Side-chain substitutions in a nanobody directed at ribonuclease HII

A phenylalanine in a short helical stretch is the most distinctive residue of the site considered here, on ribonuclease HII from an unclassified member of Candidatus Saccharibacteria. The binder is a nanobody of 116 residues. All structures and binding effects described here are computed, and experiments would be needed to confirm them.

Target sequence: MILGIDEVGRGPWAGPLVVGAVVLPDGHTLEGLTDSKKLSAKKRVLLDDQIRKEALGWGLGWVHADELDQIGLSAALRLATIRAVEAVKAPYHEIVIDGTINFLKETSKGQYVTTMPKADFLVPAVSAASIIAKVARDTFMEEQDAIYPGYGFGSHVGYGTAQHQKALEVHGVTKLHRKSFAPIAKLLGGSSPQAPKSH

Starting nanobody sequence: QVQLVESGGGLVQPRGSLRLSCAASGFTSSIKAISWYRQAPGKEREMVSTILIKIPFTNYSDSVKGRFTISRDNAKNTVYLHMNSLKPEDTAVYYCNAVAEDDEPWGQGTQVTVSS

A model of the two together, with the target as the first chain:
Amino acid sequence: MILGIDEVGRGPWAGPLVVGAVVLPDGHTLEGLTDSKKLSAKKRVLLDDQIRKEALGWGLGWVHADELDQIGLSAALRLATIRAVEAVKAPYHEIVIDGTINFLKETSKGQYVTTMPKADFLVPAVSAASIIAKVARDTFMEEQDAIYPGYGFGSHVGYGTAQHQKALEVHGVTKLHRKSFAPIAKLLGGSSPQAPKSH
Amino acid sequence: QVQLVESGGGLVQPRGSLRLSCAASGFTSSIKAISWYRQAPGKEREMVSTILIKIPFTNYSDSVKGRFTISRDNAKNTVYLHMNSLKPEDTAVYYCNAVAEDDEPWGQGTQVTVSS
Repeated sequence: MILGIDEVGRGPWAGPLVVGAVVLPDGHTLEGLTDSKKLSAKKRVLLDDQIRKEALGWGLGWVHADELDQIGLSAALRLATIRAVEAVKAPYHEIVIDGTINFLKETSKGQYVTTMPKADFLVPAVSAASIIAKVARDTFMEEQDAIYPGYGFGSHVGYGTAQHQKALEVHGVTKLHRKSFAPIAKLLGGSSPQAPKSH
Repeated sequence: QVQLVESGGGLVQPRGSLRLSCAASGFTSSIKAISWYRQAPGKEREMVSTILIKIPFTNYSDSVKGRFTISRDNAKNTVYLHMNSLKPEDTAVYYCNAVAEDDEPWGQGTQVTVSS
């Protein structure tokens, strides 16, 4: 059995980094996992519910903006991954992480990791991890719309869109914002930003 | 670099069988997965089956589950797609694709035609 791992929210200017971890049973009945990038938000929420019911185990690992600013993005990815894996109670023999970086390398589980580009398309457990992480993060960001009106967090979910930039000019930086990220640090007059990287 | 060559396509009757081969060469030790895709006229390329090289795991699209089997021969660096119970809707150009550490090569494709 494979533990599938994927992250959501590496690039946004605001909000948490979230890592999903999922173990699926052999012969699972989940459909549409290989097309997860084309899912409507409504269909993604339905599939998230199905994953949570059919998975042998699942977990989420969160690193919020203030903690991310303190430890940096690279350490935040490792920490969120550890937190997600620790929440999984089901047995597995192999770990697949989407991408090229082994975020568990420094742990006792690092030796069981295969990194794989496109794993969120090719490996159902990784696709499922991507979905549960995205639904969880998007739901959190939608809730922030009520707390921080006028930023558009329910729409752009923290990414650096034109709407988000205009809101920053009018309303300023909030506690949700990643103050170490270059666009935000620049608004605060910071001199040593941690640069976000898009994938 | 990794290079892929497909073979084994052809014309086959409905409910017939066919075996496709995907022969890999070059830095084959870097390959993490090999997949079969197909593209019918006027349709998008779709994943058919995937085999992981370092983990004993295979995956199939719903449209081919129970009819197609993916397997490998590590000594020959070759992945096979065993196609059984073929239907006219299986008619397509079949491509193999590899996911390697820094490379995602495609083969040139092999035509499969299922006719009544």

Numbering is sequential along each chain and follows no antibody scheme. At the start, the nanobody's framework residues Tyr37 and Met47 lie against that phenylalanine, target Phe121, while its three binding loops, CDR1 to CDR3, meet the surrounding surface. Each step modifies the template, meaning the best design so far, and is judged against it.

1. S35Y replaces Ser35 of CDR1, which only grazes target Leu122. The substitution is predicted to destabilize the complex greatly and is discarded. No reliable binding arrangement emerges, so the tyrosine's contacts are unknown; its ring may be too large for the space a serine occupies.

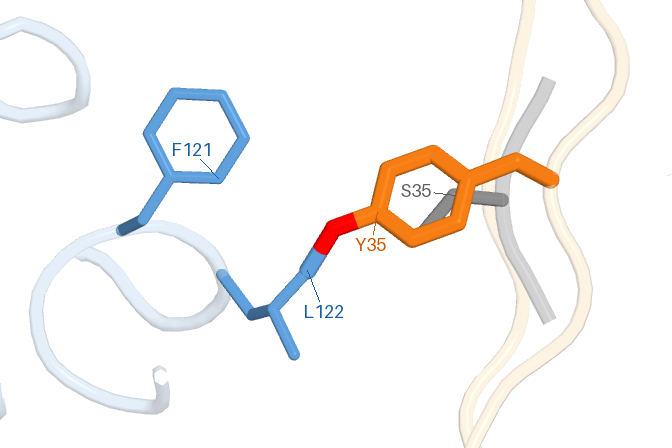
S35Y near target Phe121 and Leu122, with the old side chain in gray, the new one in orange and target residues in blue. Each close-up shows one of several predicted models, with close polar atoms joined by dashes; the text goes by what most predictions agree on, which may be fewer bonds.

2. In CDR2, T50L alters a threonine that rests against target Leu122. Predicted binding is far weaker, and Thr50 stays. Again the model cannot place the nanobody with confidence. Leucine is more hydrophobic, but it is also longer and branches farther from the backbone, which may spoil an already close fit.

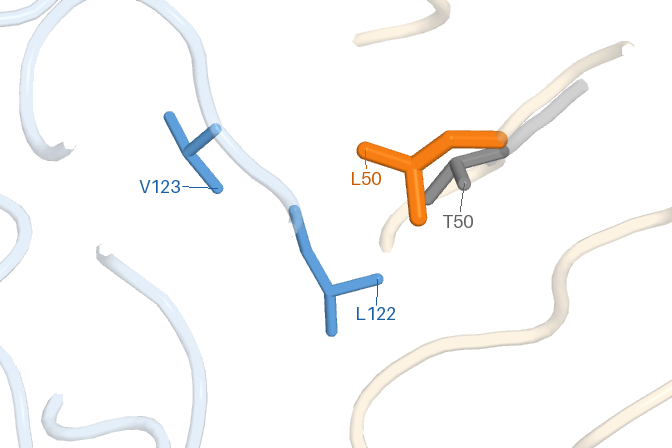
T50L with target Leu122 and Val123.

3. S35N puts a medium-sized polar residue in place of the serine at the edge of target Leu122. The variant is far inferior by the score and is dropped. Asn35 does pack against Leu122, and nanobody Phe57 gains contact with target Val123, so added contact is no guarantee of benefit. Since both tyrosine and asparagine fare badly, position 35 probably needs to stay small.

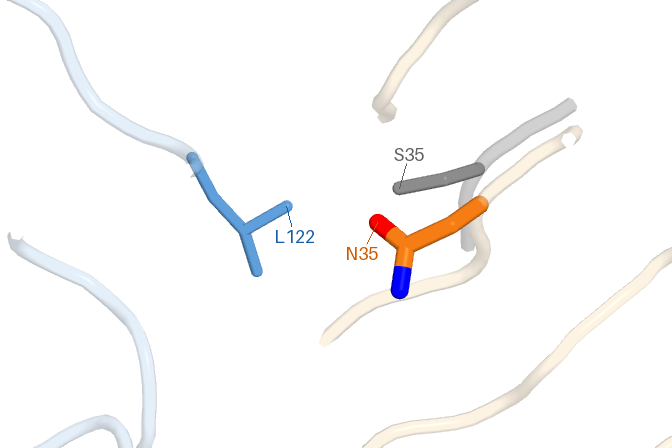
S35N beside target Leu122.

4. Asn59 of CDR2, which lies against target Pro124, becomes isoleucine in N59I. A large destabilization of the complex is predicted, leaving the template unchanged. Ile59 only skims target Leu122 and Pro124, and nanobody Phe57 loses its own contact with Pro124. The branched side chain seems to fit poorly and to disturb its neighbor, and it also gives up the amide's capacity for hydrogen bonding.

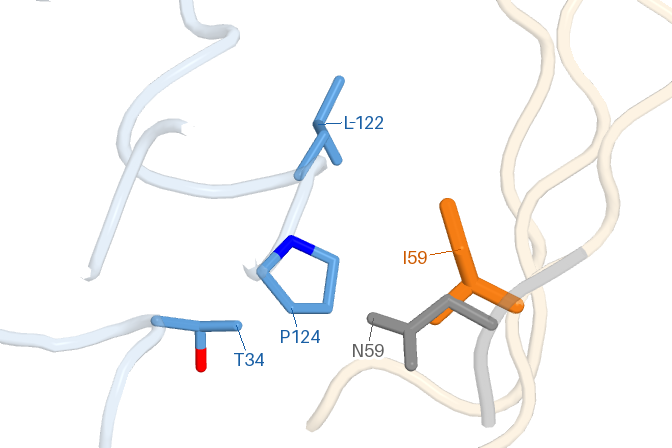
N59I with target Thr34, Leu122 and Pro124.

5. E104D shortens a CDR3 glutamate that packs against target Lys118. Predicted binding is essentially unchanged, and Glu104 is retained. The aspartate forms a salt bridge with the lysine, which may simply offset the lost packing. Either acid appears to suit this positively charged neighbor.

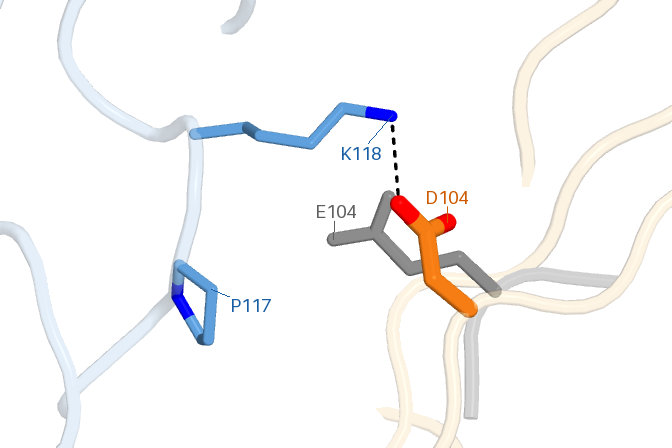
E104D with target Pro117 and Lys118.

6. Also in CDR3, A100W enlarges an alanine that has marginal contact with target Pro117. The variant is about level with the template by the score and is not adopted. Trp100 makes no lasting contact with the target, suggesting that its ring is accommodated outside the interface.

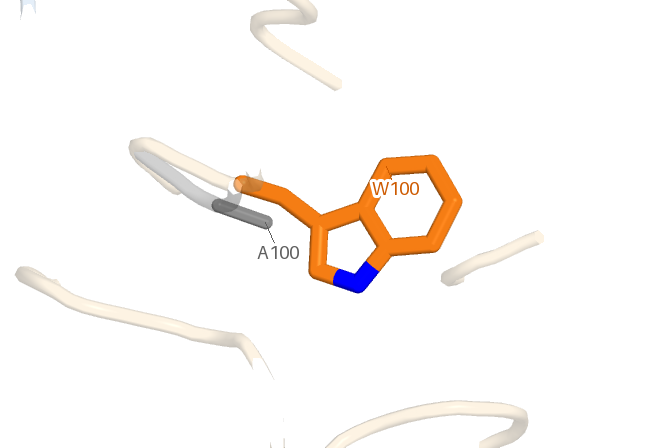
A100W, with no target residue near enough to be drawn.

7. V99W introduces tryptophan at the adjacent position, where the valine packs against target Pro117. Here predicted binding is much weaker, so Val99 remains. No dependable model of the complex results. Unlike position 100, this position is already in firm contact with the target and presumably lacks room for a double ring.

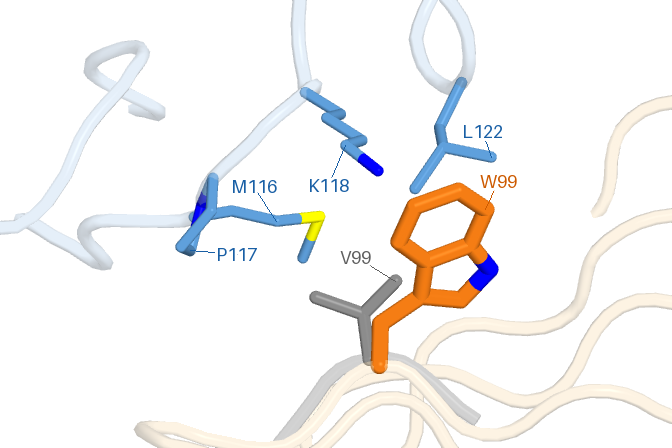
V99W among target Met116, Pro117, Lys118 and Leu122.

8. N97T changes an asparagine at the base of CDR3 that lightly brushes target Lys118. The substitution is predicted to destabilize the complex and is set aside. Thr97 has no steady target contact, and the salt bridge between framework Glu44 and target Lys38 disappears. That loss elsewhere suggests that Asn97 helps set how the nanobody sits on the target.

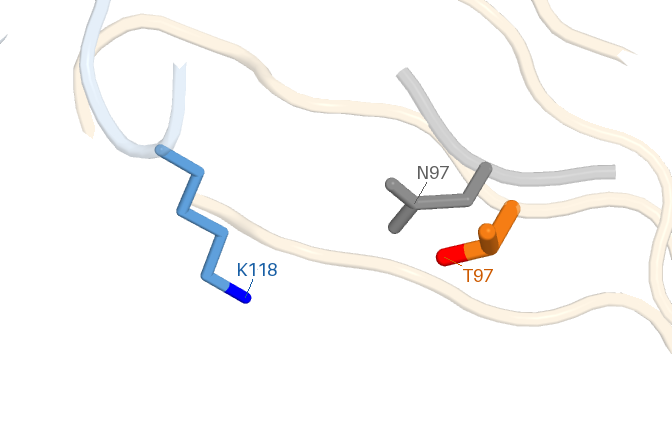
N97T near target Lys118.

9. With A100F, phenylalanine replaces the CDR3 alanine at the fringe of target Pro117. Predicted binding is stronger, and this variant becomes the template. Phe100 itself still only grazes Pro117, but nanobody Glu101 now meets target Thr100, and nanobody Phe57 reaches target Val123. The benefit may be indirect, through the shape of the loop, although the contacts do not explain why tryptophan gives no similar gain.

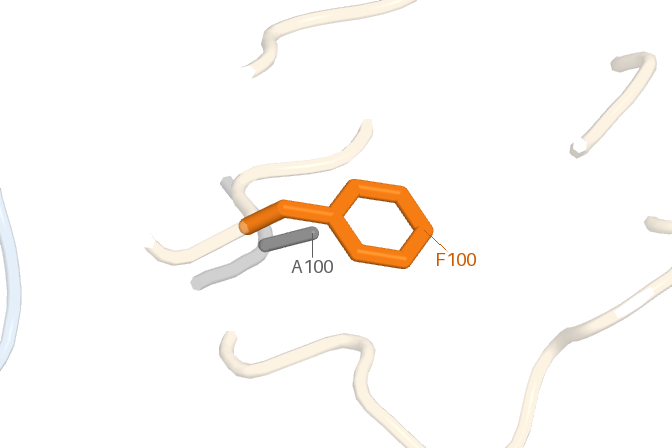
A100F, with no target residue within drawing range.

10. L52F substitutes an aromatic ring for the CDR2 leucine that contacts target Met116 and Val123. By the score the result is far inferior, and Leu52 is kept. Phe52 retains both partners and adds target Leu122, and nanobody Met47 gains target Thr34, but nanobody Ile55 loses target Ile2. The larger ring plausibly pushes the loop away from its position on this hydrophobic patch.

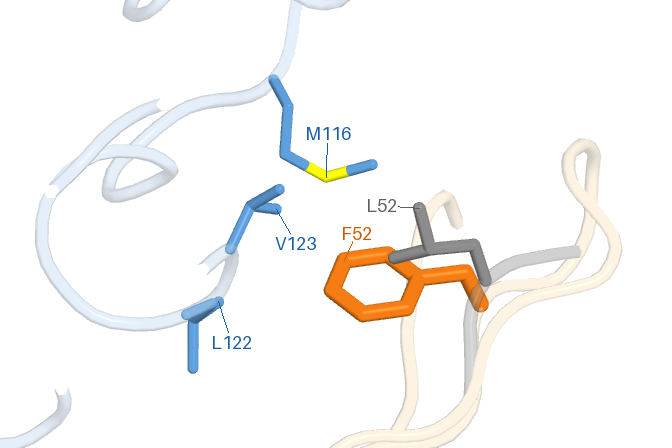
L52F with target Met116, Leu122 and Val123.

11. P56N removes a CDR2 proline that is in slight contact with target Glu94. This is predicted to stabilize the complex, and Asn56 joins Phe100 in the template. The asparagine has no persistent target contact, while framework Met47 gains one with target Thr34. That same contact arises with L52F, so it is an incomplete explanation. Releasing the proline's backbone constraint may let the loop settle more favorably.

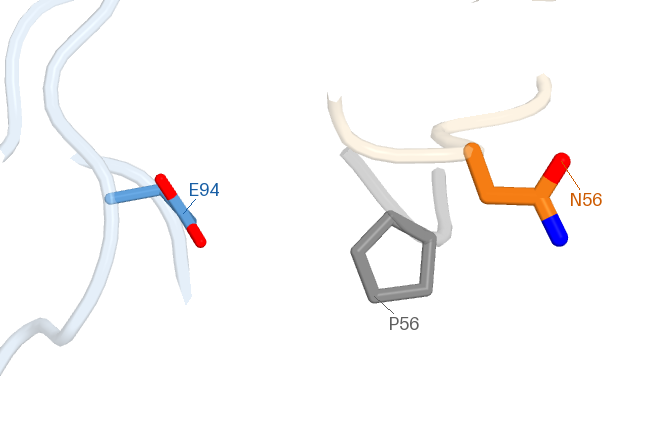
P56N near target Glu94.

12. F100M and E101N are made together in CDR3, where Phe100 skims target Pro117 and Glu101 packs against target Thr100. The double variant is superior by the score, and both substitutions are carried forward. Met100 and Asn101 keep the same contacts as their predecessors, which leaves the gain unexplained. A more flexible side chain or the removal of a negative charge could contribute, but neither substitution can be credited separately.

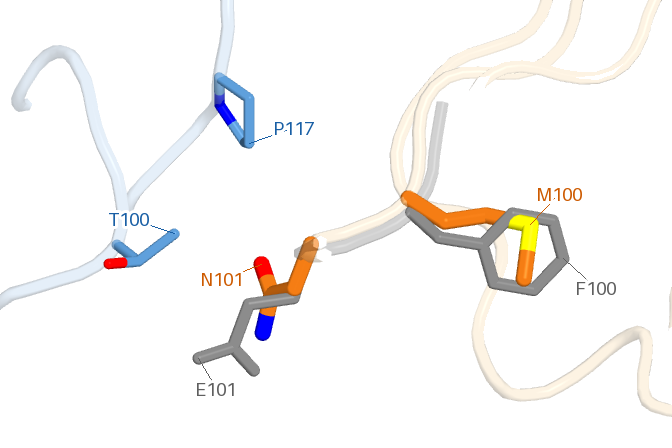
F100M and E101N with target Thr100 and Pro117.

13. F57I replaces the CDR2 phenylalanine that spans target Ile2, Val123 and Pro124. Predicted binding weakens, and the template keeps Phe57. Isoleucine holds on to Ile2 alone. Hydrophobic character is apparently not enough here, since covering all three residues seems to take the breadth of the ring.

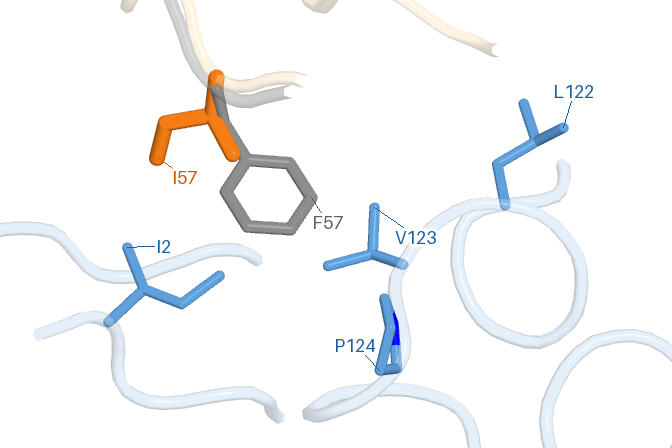
F57I with target Ile2, Leu122, Val123 and Pro124.

14. K54R exchanges one basic residue for another in CDR2, where the lysine has only glancing contact with target Val113 and Thr114. The predicted stability of the complex hardly moves, and Lys54 stays. Arg54 forms hydrogen bonds to target Thr114 and to the backbone of target Gln111 and Val113. Such bonds may gain little at an exposed edge, where they replace bonds to water and restrain a flexible side chain.

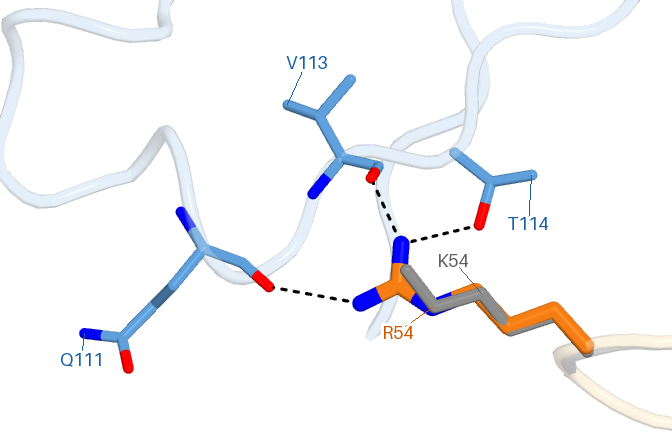
K54R with target Gln111, Val113 and Thr114.

15. In CDR1, K32Y changes a lysine that hydrogen-bonds to target Thr115, including its backbone, and packs against target Met116. The substitution is predicted to destabilize the complex severely and is rejected. Tyr32 lies against target Thr115, Met116 and Pro117 but makes neither hydrogen bond. Nanobody Tyr37 also loses a hydrogen bond to target Lys118, and nanobody Asn101 parts from target Thr100. The lysine probably acts as a polar anchor that ring packing cannot replace.

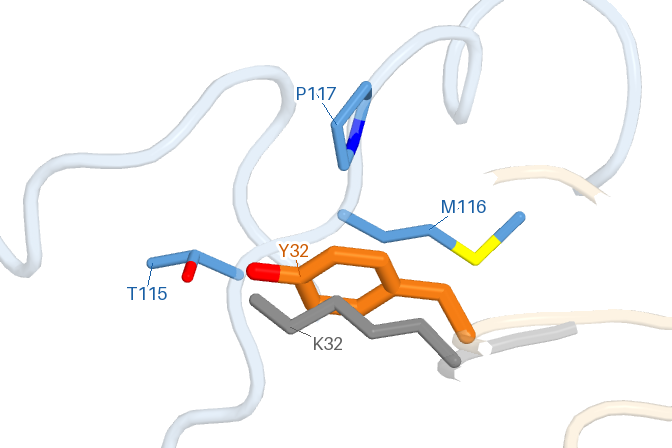
K32Y with target Thr115, Met116 and Pro117.

The best design overall is the template from step 12, which differs from the start by P56N, A100M and E101N. Its predicted binding is far stronger than that of the starting nanobody, and its interface is modelled with confidence.

Final nanobody sequence: QVQLVESGGGLVQPRGSLRLSCAASGFTSSIKAISWYRQAPGKEREMVSTILIKINFTNYSDSVKGRFTISRDNAKNTVYLHMNSLKPEDTAVYYCNAVMNDDEPWGQGTQVTVSS

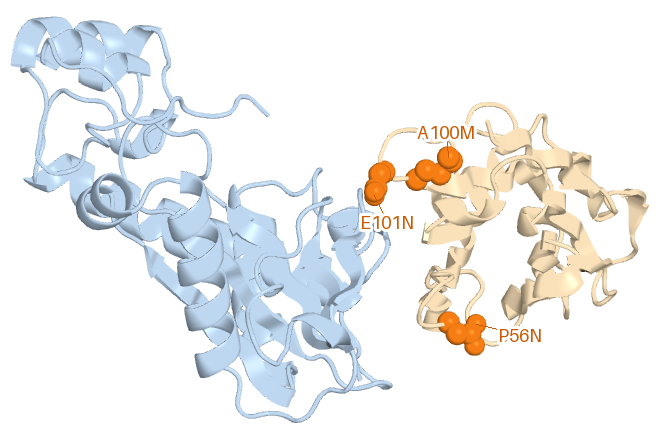
The whole final complex, with the target in pale blue, the nanobody in pale orange and the side chains that differ from the start as orange spheres.

For this target, the predictions favor a closely fitted hydrophobic center. Nanobody Tyr37 and Met47 cover target Phe121, a compact Thr50 meets Leu122, Leu52 lies on Met116 and Val123, and Val99 rests on Pro117. Beside them, an aromatic residue at nanobody position 57 is preferred for spanning target Ile2, Val123 and Pro124.

Around this center, the favored polar partners are nanobody Lys32 for target Thr115, Asn59 for the backbone of target Leu122, and an acid at position 104 for target Lys118. Nanobody Glu44 pairs with target Lys38, and Asn97 is best retained. The computed gains come from loop positions at the periphery, with asparagine at 56 and the pair of Met100 and Asn101. The predictions argue against enlarging nanobody positions 35, 50, 52 and 99, and against trading the polar side chains at 32 and 59 for more hydrophobic ones.